# Side-chain swaps in a nanobody against a DUF1579 protein

The site on this DUF1579 domain-containing protein from Alphaproteobacteria posed a mixed chemical problem. Aromatic and aliphatic side chains called for nonpolar cover, while neighboring polar groups and loop backbones needed hydrogen-bond partners.

Target sequence: MFEGEATCWNILGGVGSVEELRIPSRNFSGMGLRLLDMTTFVWSDFWVNAKSGVLTTPGQTGSFENGVGIFGADDMDGDKPIKVRGIWDQITPTSCRWSQAVSRDGGRTWDENWIMQWTRVS

Starting nanobody (VHH): QVQLVESGGGLVQAGGSLRLSCAASGYTLDDYAFGWFRQAPGKEREGVAAMIWSDGRTLYADSVKGRFTISRDKGKNTVYLQMDSLKPEDTATYYCAAISIVDFFTRERHWGQGTQVTVSS

Folding the sequences together gives this model.
């Protein structure tokens, strides 16, 4: 378990949202960029790690339903196709959870590899 | 919770016009984007037009640009789609949609029940 901080704000009149994530104990920081596709009302979630400065594309796409946000994309592990998934859940005005997972069998089973629990700092 | 009720659909001859209405109840609509989507039988639902309620910024699919106009009446909490120069290809069920633009985590898509538009040749 380790602690981090994030600063979040809207851009582009709400069509965009930015999160800067900082985890000093792991010498890790990056930026999440979320953009609303106005032709579908689906979100794209992009990531850039401060180590590289290279935006991860294509982003993960998803939407929120019943308080749960499910985002996904196809990706590669070497030459092998995989699916990646992120889930925002347990969302309250002051807290939320992110979990991410990889599927190596076309989405039939999922291996969770990262969980973040967030609380708002008052 | 957003409630969206569409009306104004019907049968119209090619080249004709219709105006769809979407009544949105109970909220601060300045916090939302609104859109019209359509779905023909056997096809995926597609975006037609969208707008940001507060500033009136709009977007149109290329297939309807110049023929359709999205608008709003803030006094009636209503979004409109004016459809001119209708073509048989515009035949579909039309849905109003809303999404919050002020908090990423509450940005669920809200849909109306749909209204049928049929354009005869």
């Amino acid at each position: 378990m380790f602690e981090g901080e994030a600063t979040c704000w809207n851009i582009l009149g709400g069509v965009g949202s930015v999160e800067e994530l900082r985890i000093p104990s792991r010498n890790f920081s990056g930026m999440g960029l979320r953009l609303l596709d106005m032709t579908t009302f689906v979100w794209s979630d992009f990531w850039v790690n401060a180590k590289s400065g290279v935006l991860t594309t294509p982003g993960q796409t998803g939407s929120f339903e019943n308080g749960v946000g499910i985002f996904g994309a196809d990706d590669m592990d070497g030459d092998k196709p995989i699916k990646v998934r992120g889930i925002w859940d347990q969302i309250t005005p002051t807290s939320c959870r992110w979990s991410q997972a990889v599927s190596r069998d076309g989405g039939r089973t999922w291996d969770e590899n990262w969980i973040m629990q967030w609380t708002r700092v008052s | 919770q957003v409630q969206l009720v569409e009306s104004g659909g019907g049968l119209v001859q090619a080249g004709g016009s219709l105006r769809l209405s979407c009544a949105a109840s109970g909220y601060t609509l300045d916090d939302y984007a609104f859109g019209w989507f359509r779905q023909a039988p056997g096809k995926e639902r597609e975006g037609v037009a969208a707008m940001i309620w507060s500033d009136g910024r709009t977007l149109y699919a290329d297939s309807v640009k110049g023929r359709f106009t999205i608008s709003r009446d803030k006094g009636k909490n209503t979004v409109y789609l004016q459809m001119d120069s209708l073509k048989p290809e515009d035949t579909a069920t039309y849905y109003c949609a809303a999404i919050s633009i002020v908090d990423f985590f509450t940005r669920e898509r809200h849909w109306g029940q749909g209204t049928q538009v049929t354009v005869s040749s």

All structures and effects described here came from computational prediction and may not reflect real binding. Each step applied two swaps to the parent, the best design up to that point. Numbering is sequential along each chain, rather than by an antibody scheme.

## CDR1 and CDR3 at the aromatic surface

Step 1 put leucine in place of the binder's Gly35, which grazed target Phe41, and serine in place of Arg109, which packed against the same ring. The variant was predicted to be far less able to bind. No reliable pose emerged, leaving crowding at position 35 and lost packing at 109 as possible causes.

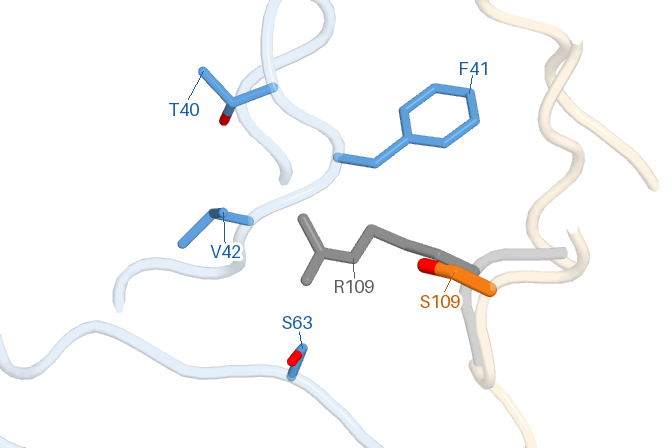
Serine in place of Arg109 near target Phe41 and Ser63, with the old side chain gray, the new one orange and target residues blue. The close-ups each come from a single predicted structure, whose polar contacts are dashed; the text goes by what most predictions agree on, which may be fewer bonds.

Step 2 placed glutamine at Gly35, beside target Phe41, and serine at Phe105, which lay against target Phe64, Trp88, Ile91 and Cys96. All told, modelled binding was much weaker. The complex could not be placed confidently. Serine would cover little of that nonpolar patch, although glutamine may also have interfered.

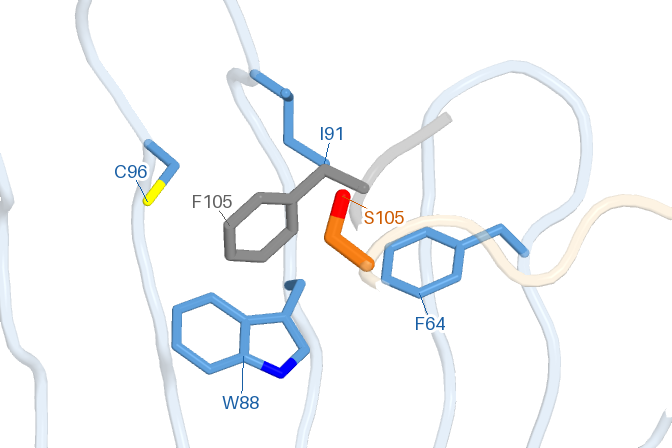
Serine in place of Phe105, overlaid on the parent's pose, with target Phe64, Trp88, Ile91 and Cys96.

Step 3 introduced asparagine in place of Ala50 in CDR2 and leucine in place of Ile99 in CDR3. Both originals touched target Phe41, and Ile99 also met Leu36. Binding was expected to be weaker than the parent's. Leu99 kept both partners and Asn50 added a hydrogen bond to the target's Met38 backbone, but binder Phe105 lost Ile91. The altered shapes may have shifted the fit.

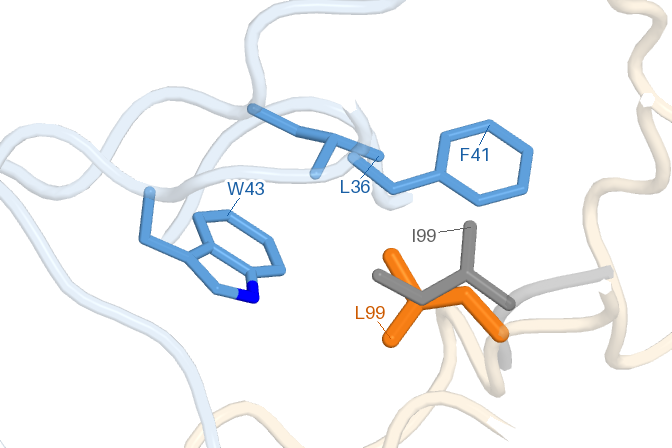
Leucine in place of Ile99, with target Leu36, Phe41 and Trp43.

Step 4 put lysine in place of Leu59, which rested on target Met38, and leucine in place of Phe105 on the patch around target Trp88. The pair appeared neutral for predicted binding, and the parent was retained. Leu105 preserved all the ring's contacts, while Lys59 reached target Met38 and Thr39. An aliphatic group apparently could serve at position 105.

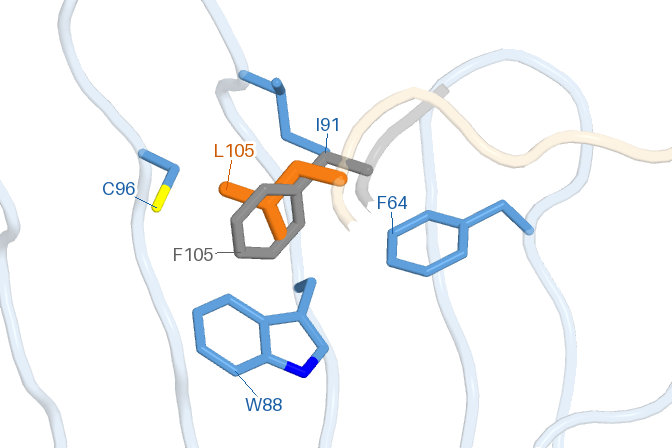
Leucine in place of Phe105, with target Phe64, Trp88, Ile91 and Cys96.

## The Met38–Phe41 segment and neighboring loops

Step 5 replaced Arg57, at the fringe of target Leu12, Gly13 and Val15, with asparagine, and Arg109, on target Phe41, with histidine. In this binder, the swaps reduced computed binding. His109 kept the packing and hydrogen-bonded to the Phe41 backbone, but Asn57 made no lasting contact. Arginine's reach may have mattered at either position.

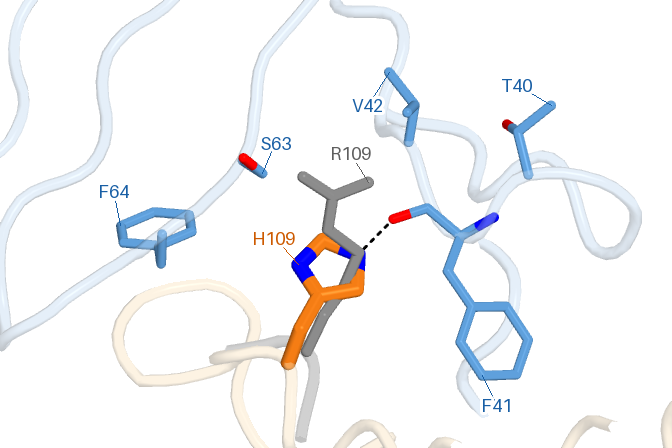
Histidine in place of Arg109, with target Thr40, Phe41, Ser63 and Phe64.

Step 6 put glycine in place of Ala33, which brushed target Met38 and Phe41, and tryptophan in place of Glu108. The glutamate had packed against target Phe64 and Glu65 and hydrogen-bonded to the backbone of Asn66 and Gly67. Relative to the parent, the variant was predicted to bind far worse. Its pose was uncertain. Tryptophan cannot accept hydrogen bonds as a carboxylate does, and glycine may have loosened CDR1.

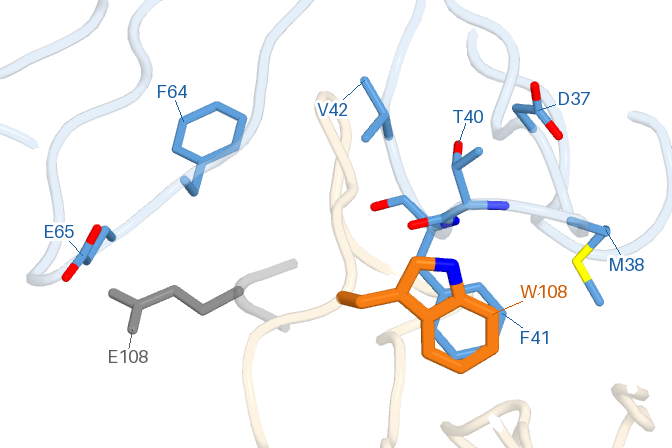
Tryptophan in place of Glu108, overlaid on the parent's pose, with target Phe41, Phe64 and Glu65.

Step 7 installed tryptophan in place of Ala50, on target Phe41, and isoleucine in place of Leu59, on target Met38. The model left this variant less able to bind. Ile59 retained Met38, and Trp50 packed against target Met38, Thr39 and Phe41 while hydrogen-bonding to the Met38 backbone. The added contacts did not explain the decline, though the large ring may have fitted poorly.

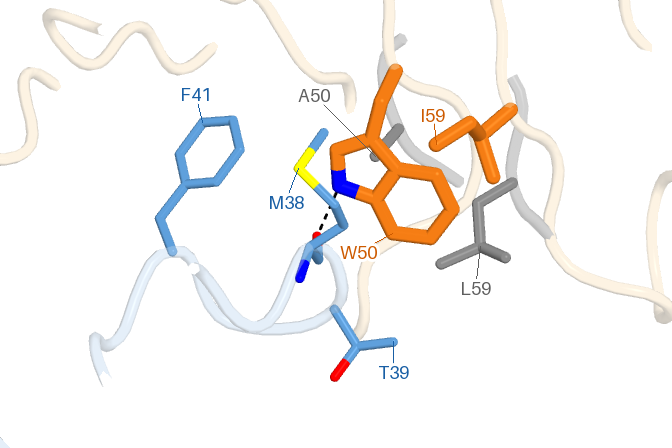
Tryptophan in place of Ala50 and isoleucine in place of Leu59, with target Met38, Thr39 and Phe41.

Step 8 placed arginine at Phe34 and glutamine at Gly35, both only lightly touching target Phe41. Overall, predicted binding was much weaker, and no dependable pose was found. Position 34 usually points into a nanobody's core, so a charge there could have disturbed the fold, in addition to any crowding by glutamine.

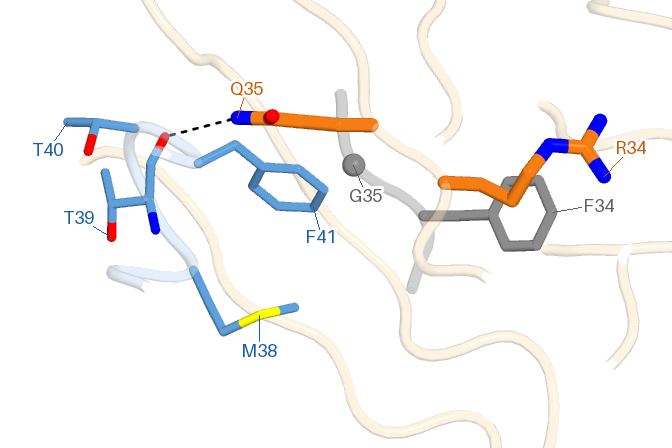
Arginine in place of Phe34 and glutamine in place of Gly35, with target Met38 through Phe41.

Step 9 put tyrosine in place of Arg57, near the target's Leu12 loop, and leucine in place of Ala98, which skimmed target Phe41. Expected binding fell below the parent's. Tyr57 found no stable partner, Leu98 remained marginal, and binder Phe105 lost target Phe64. Extra bulk at the base of CDR3 may have displaced the loop.

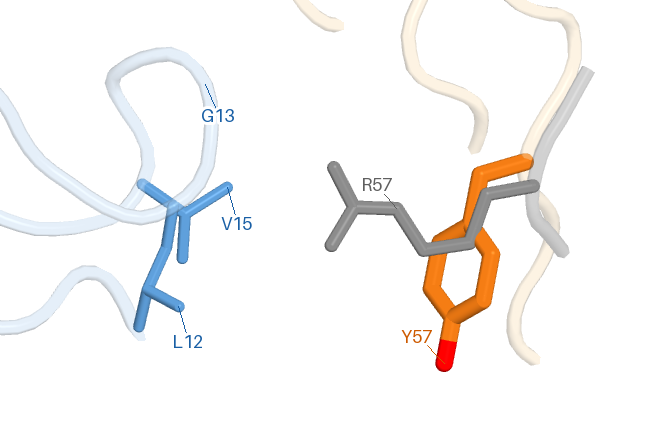
Tyrosine in place of Arg57, with target Leu12, Gly13 and Val15.

## CDR3 across the target's strands

Step 10 introduced proline in place of Ala97, on target Phe41, and leucine in place of Phe104, which contacted target Arg34, Trp43, Phe64, Phe71 and Trp88. The swaps seemed to hurt modelled binding. Pro97 kept its contact, but Leu104 moved to target Cys8, Trp9 and Asn10, and binder Phe105 lost Phe64, Trp88 and Ile91. Either the missing ring or the constrained backbone could have rearranged the loop.

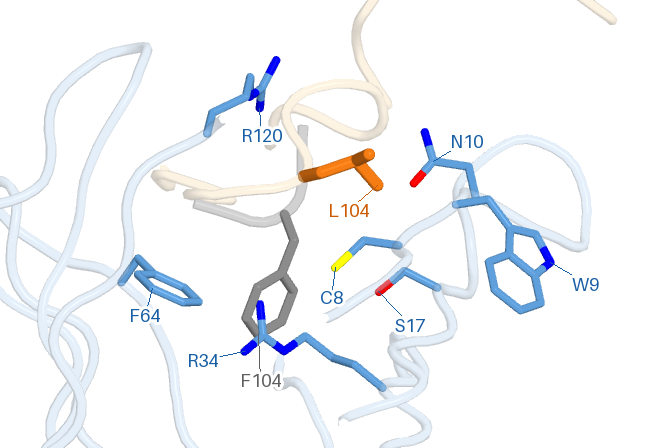
Leucine in place of Phe104, with target Cys8, Trp9, Asn10, Arg34 and Phe64.

Step 11 put asparagine in place of Asp31, which had no regular target contact, and alanine in place of Val102, whose backbone hydrogen-bonded to target Asn10. Together they boosted predicted binding, and the variant became the parent. Asn31 stayed unengaged and Ala102 kept the backbone bond. Binder Ile99 gained target Trp43, Phe105 gained Arg120, and Arg107 bonded to Ser17, while Phe104 left Trp43, Phe64 and Phe71. CDR3 appeared to have resettled, although neither swap could be credited alone.

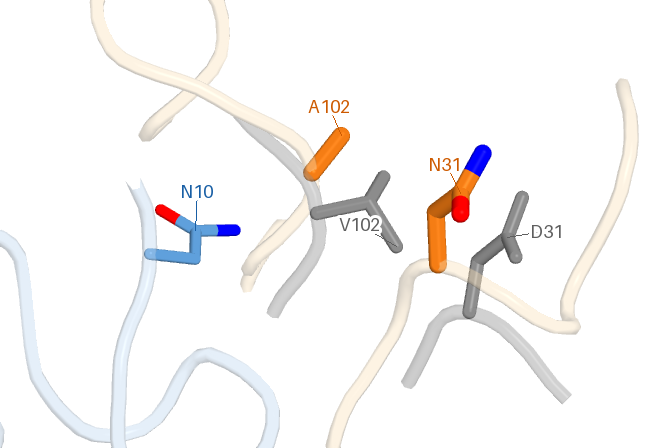
Alanine in place of Val102, shown with target Asn10, and asparagine in place of Asp31.

## CDR2 and the edges of the site

Step 12 placed valine at Ala50, on target Phe41, and arginine at Leu59, on target Met38. Compared with the new parent, the variant was expected to bind far worse. Val50 touched both target residues, but Arg59 only grazed Met38 and Thr39, and binder Ala33 lost Met38. Packing around the methionine had probably loosened.

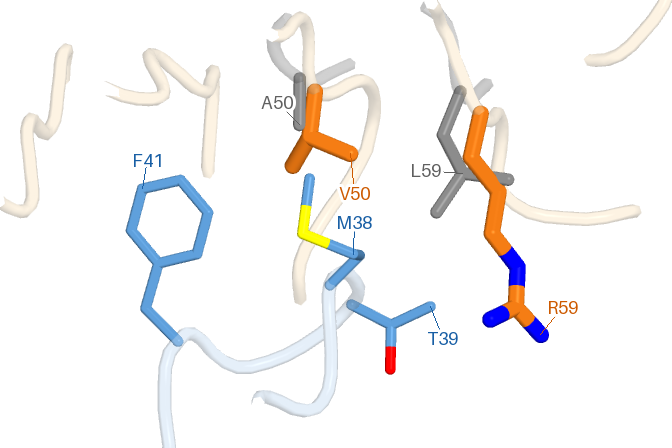
Valine in place of Ala50 and arginine in place of Leu59, with target Met38, Thr39 and Phe41.

Step 13 put serine in place of Ile52, which in this parent packed on target Met38, and aspartate in place of Glu108, which bonded to the target's Asn66 and Gly67 backbone. The variant was predicted to be less able to bind. Ser52 lost contact, and Asp108 kept only the Gly67 bond and packing against Asn66. Both replacements were plausibly too short.

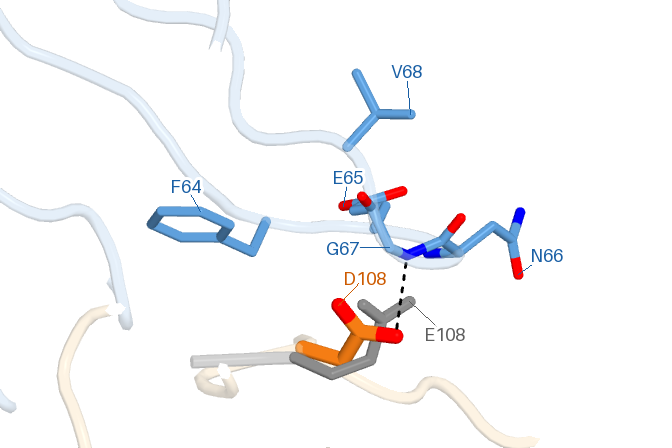
Aspartate in place of Glu108, with target Glu65, Asn66 and Gly67.

Step 14 introduced glutamine in place of Ile52, on target Met38, and tyrosine in place of Arg57, which now hydrogen-bonded to the target's Leu12 backbone. Taken together, computed binding was much weaker. Gln52 barely reached target Val15 and Met38, Tyr57 disengaged, and binder Ile101 lost its backbone bond to Asn10. Losing a nonpolar contact and a polar anchor together may have unsettled the neighboring CDR3.

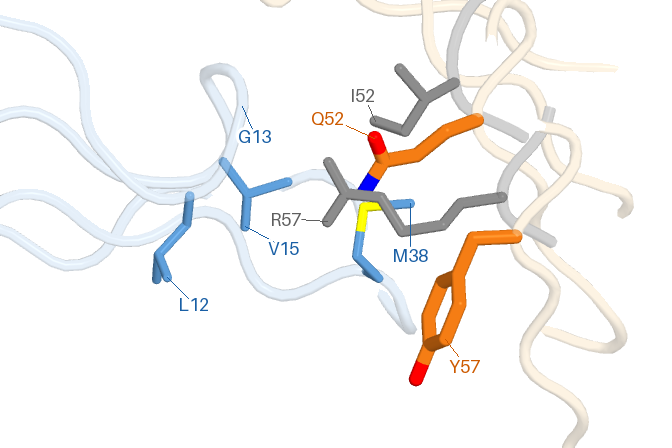
Glutamine in place of Ile52 and tyrosine in place of Arg57, with target Leu12, Gly13, Val15 and Met38.

## CDR3 beside Asn10 and Trp43

Step 15 put serine in place of Gly35, beside target Phe41, and proline in place of Ile101, which packed on target Gly14 and bonded through its backbone to Asn10. Predicted binding was far below the parent's, with no credible pose. Proline lacks an amide hydrogen and restricts the backbone, which may have broken that bond. Even serine might also have crowded position 35.

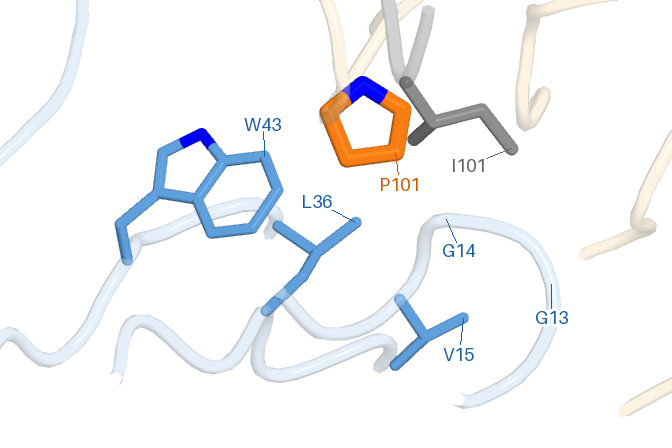
Proline in place of Ile101, overlaid on the parent's pose, with target Gly14, Leu36 and Trp43.

Step 16 placed tyrosine at Trp53, which had no persistent target contact, and asparagine at Ser100, which just touched target Trp43. The pair seemed to help modelled binding and was carried forward. Neither position gained a partner, although binder Phe105 picked up target Thr94 and Phe37 lost Thr39. The contacts offered no clear explanation.

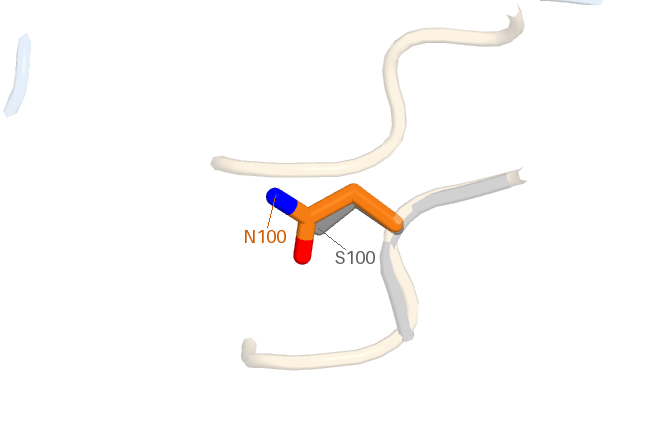
Asparagine in place of Ser100, with no target residue near enough to draw.

Step 17 put glutamine in place of Ile52, on target Met38, and threonine in place of Ile99, on target Leu36, Phe41 and Trp43. In this binder, the swaps sharply reduced predicted binding. Gln52 made only glancing contacts, and both Thr99 and binder Ile101 lost Trp43. Polar groups probably suited these nonpolar surfaces poorly.

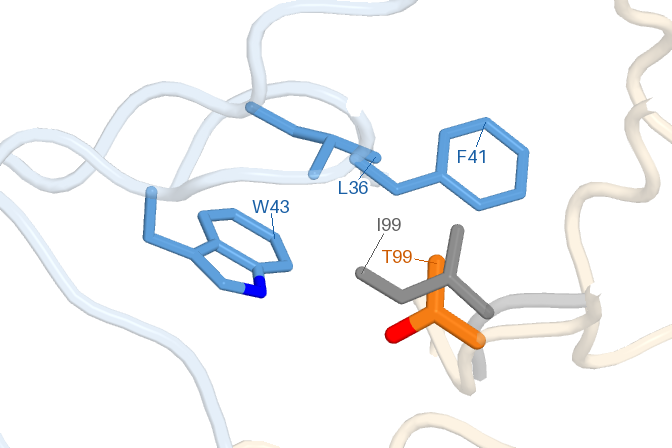
Threonine in place of Ile99, with target Leu36, Phe41 and Trp43.

Step 18 introduced valine in place of Ile99, on the same three target residues, and serine in place of Thr106, which had no steady partner. Relative to the parent, the variant was predicted to bind better, and it was kept. Val99 held Leu36, Phe41 and Trp43, Ser106 remained free, and binder Phe104 gained target Trp118. Valine resembles threonine in shape but lacks its hydroxyl, consistent with a preference for a compact hydrocarbon, although Ser106 may have contributed.

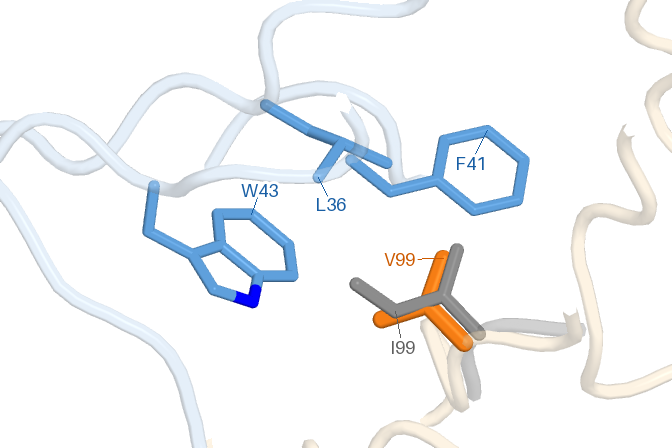
Valine in place of Ile99, with target Leu36, Phe41 and Trp43.

## The interface as a whole

The step 18 variant was the best design, with a confidently modelled interface and far stronger predicted binding than the start. It carried Asn31, Tyr53, Val99, Asn100, Ala102 and Ser106.

Final sequence: QVQLVESGGGLVQAGGSLRLSCAASGYTLDNYAFGWFRQAPGKEREGVAAMIYSDGRTLYADSVKGRFTISRDKGKNTVYLQMDSLKPEDTATYYCAAVNIADFFSRERHWGQGTQVTVSS

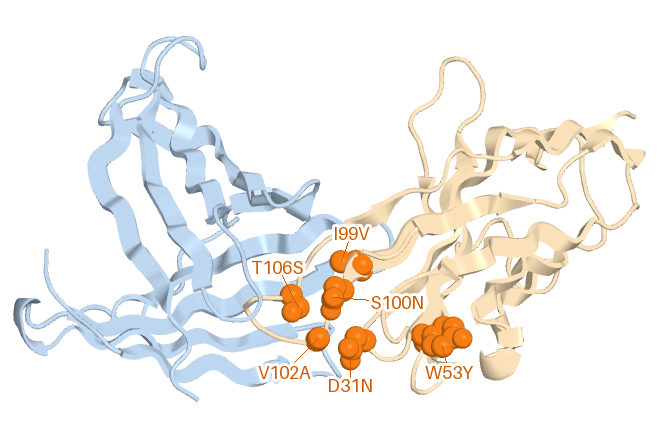
The final complex, with the target pale blue, the binder pale orange and the changed side chains as orange spheres.

The predictions favored close nonpolar packing around target Phe41, supplied by binder Ala33, Phe37, Ala50, Ala97 and Val99, with Ile52 and Leu59 covering target Met38. At the CDR3 tip they favored large hydrophobic groups, with Phe104 against target Trp88 and Trp118 and Phe105 along Pro93 to Cys96. Leucine was tolerated at 105 in the starting design.

The favored polar anchors were the backbone of binder residues 101 and 102 at target Asn10, Arg107 at Asn10 and Ser17, and the full-length Glu108 side chain at the Asn66–Gly67 backbone. Binder Asp103 and Arg109 formed salt bridges with target Arg120 and Glu65, respectively.

Because swaps came in pairs, the cautions apply less certainly to single positions. The predictions favored keeping Gly35, Ala50 and Arg57, and avoiding polar side chains at 52 and 99, charge at 34, proline at 101, and shorter or aromatic replacements for Glu108.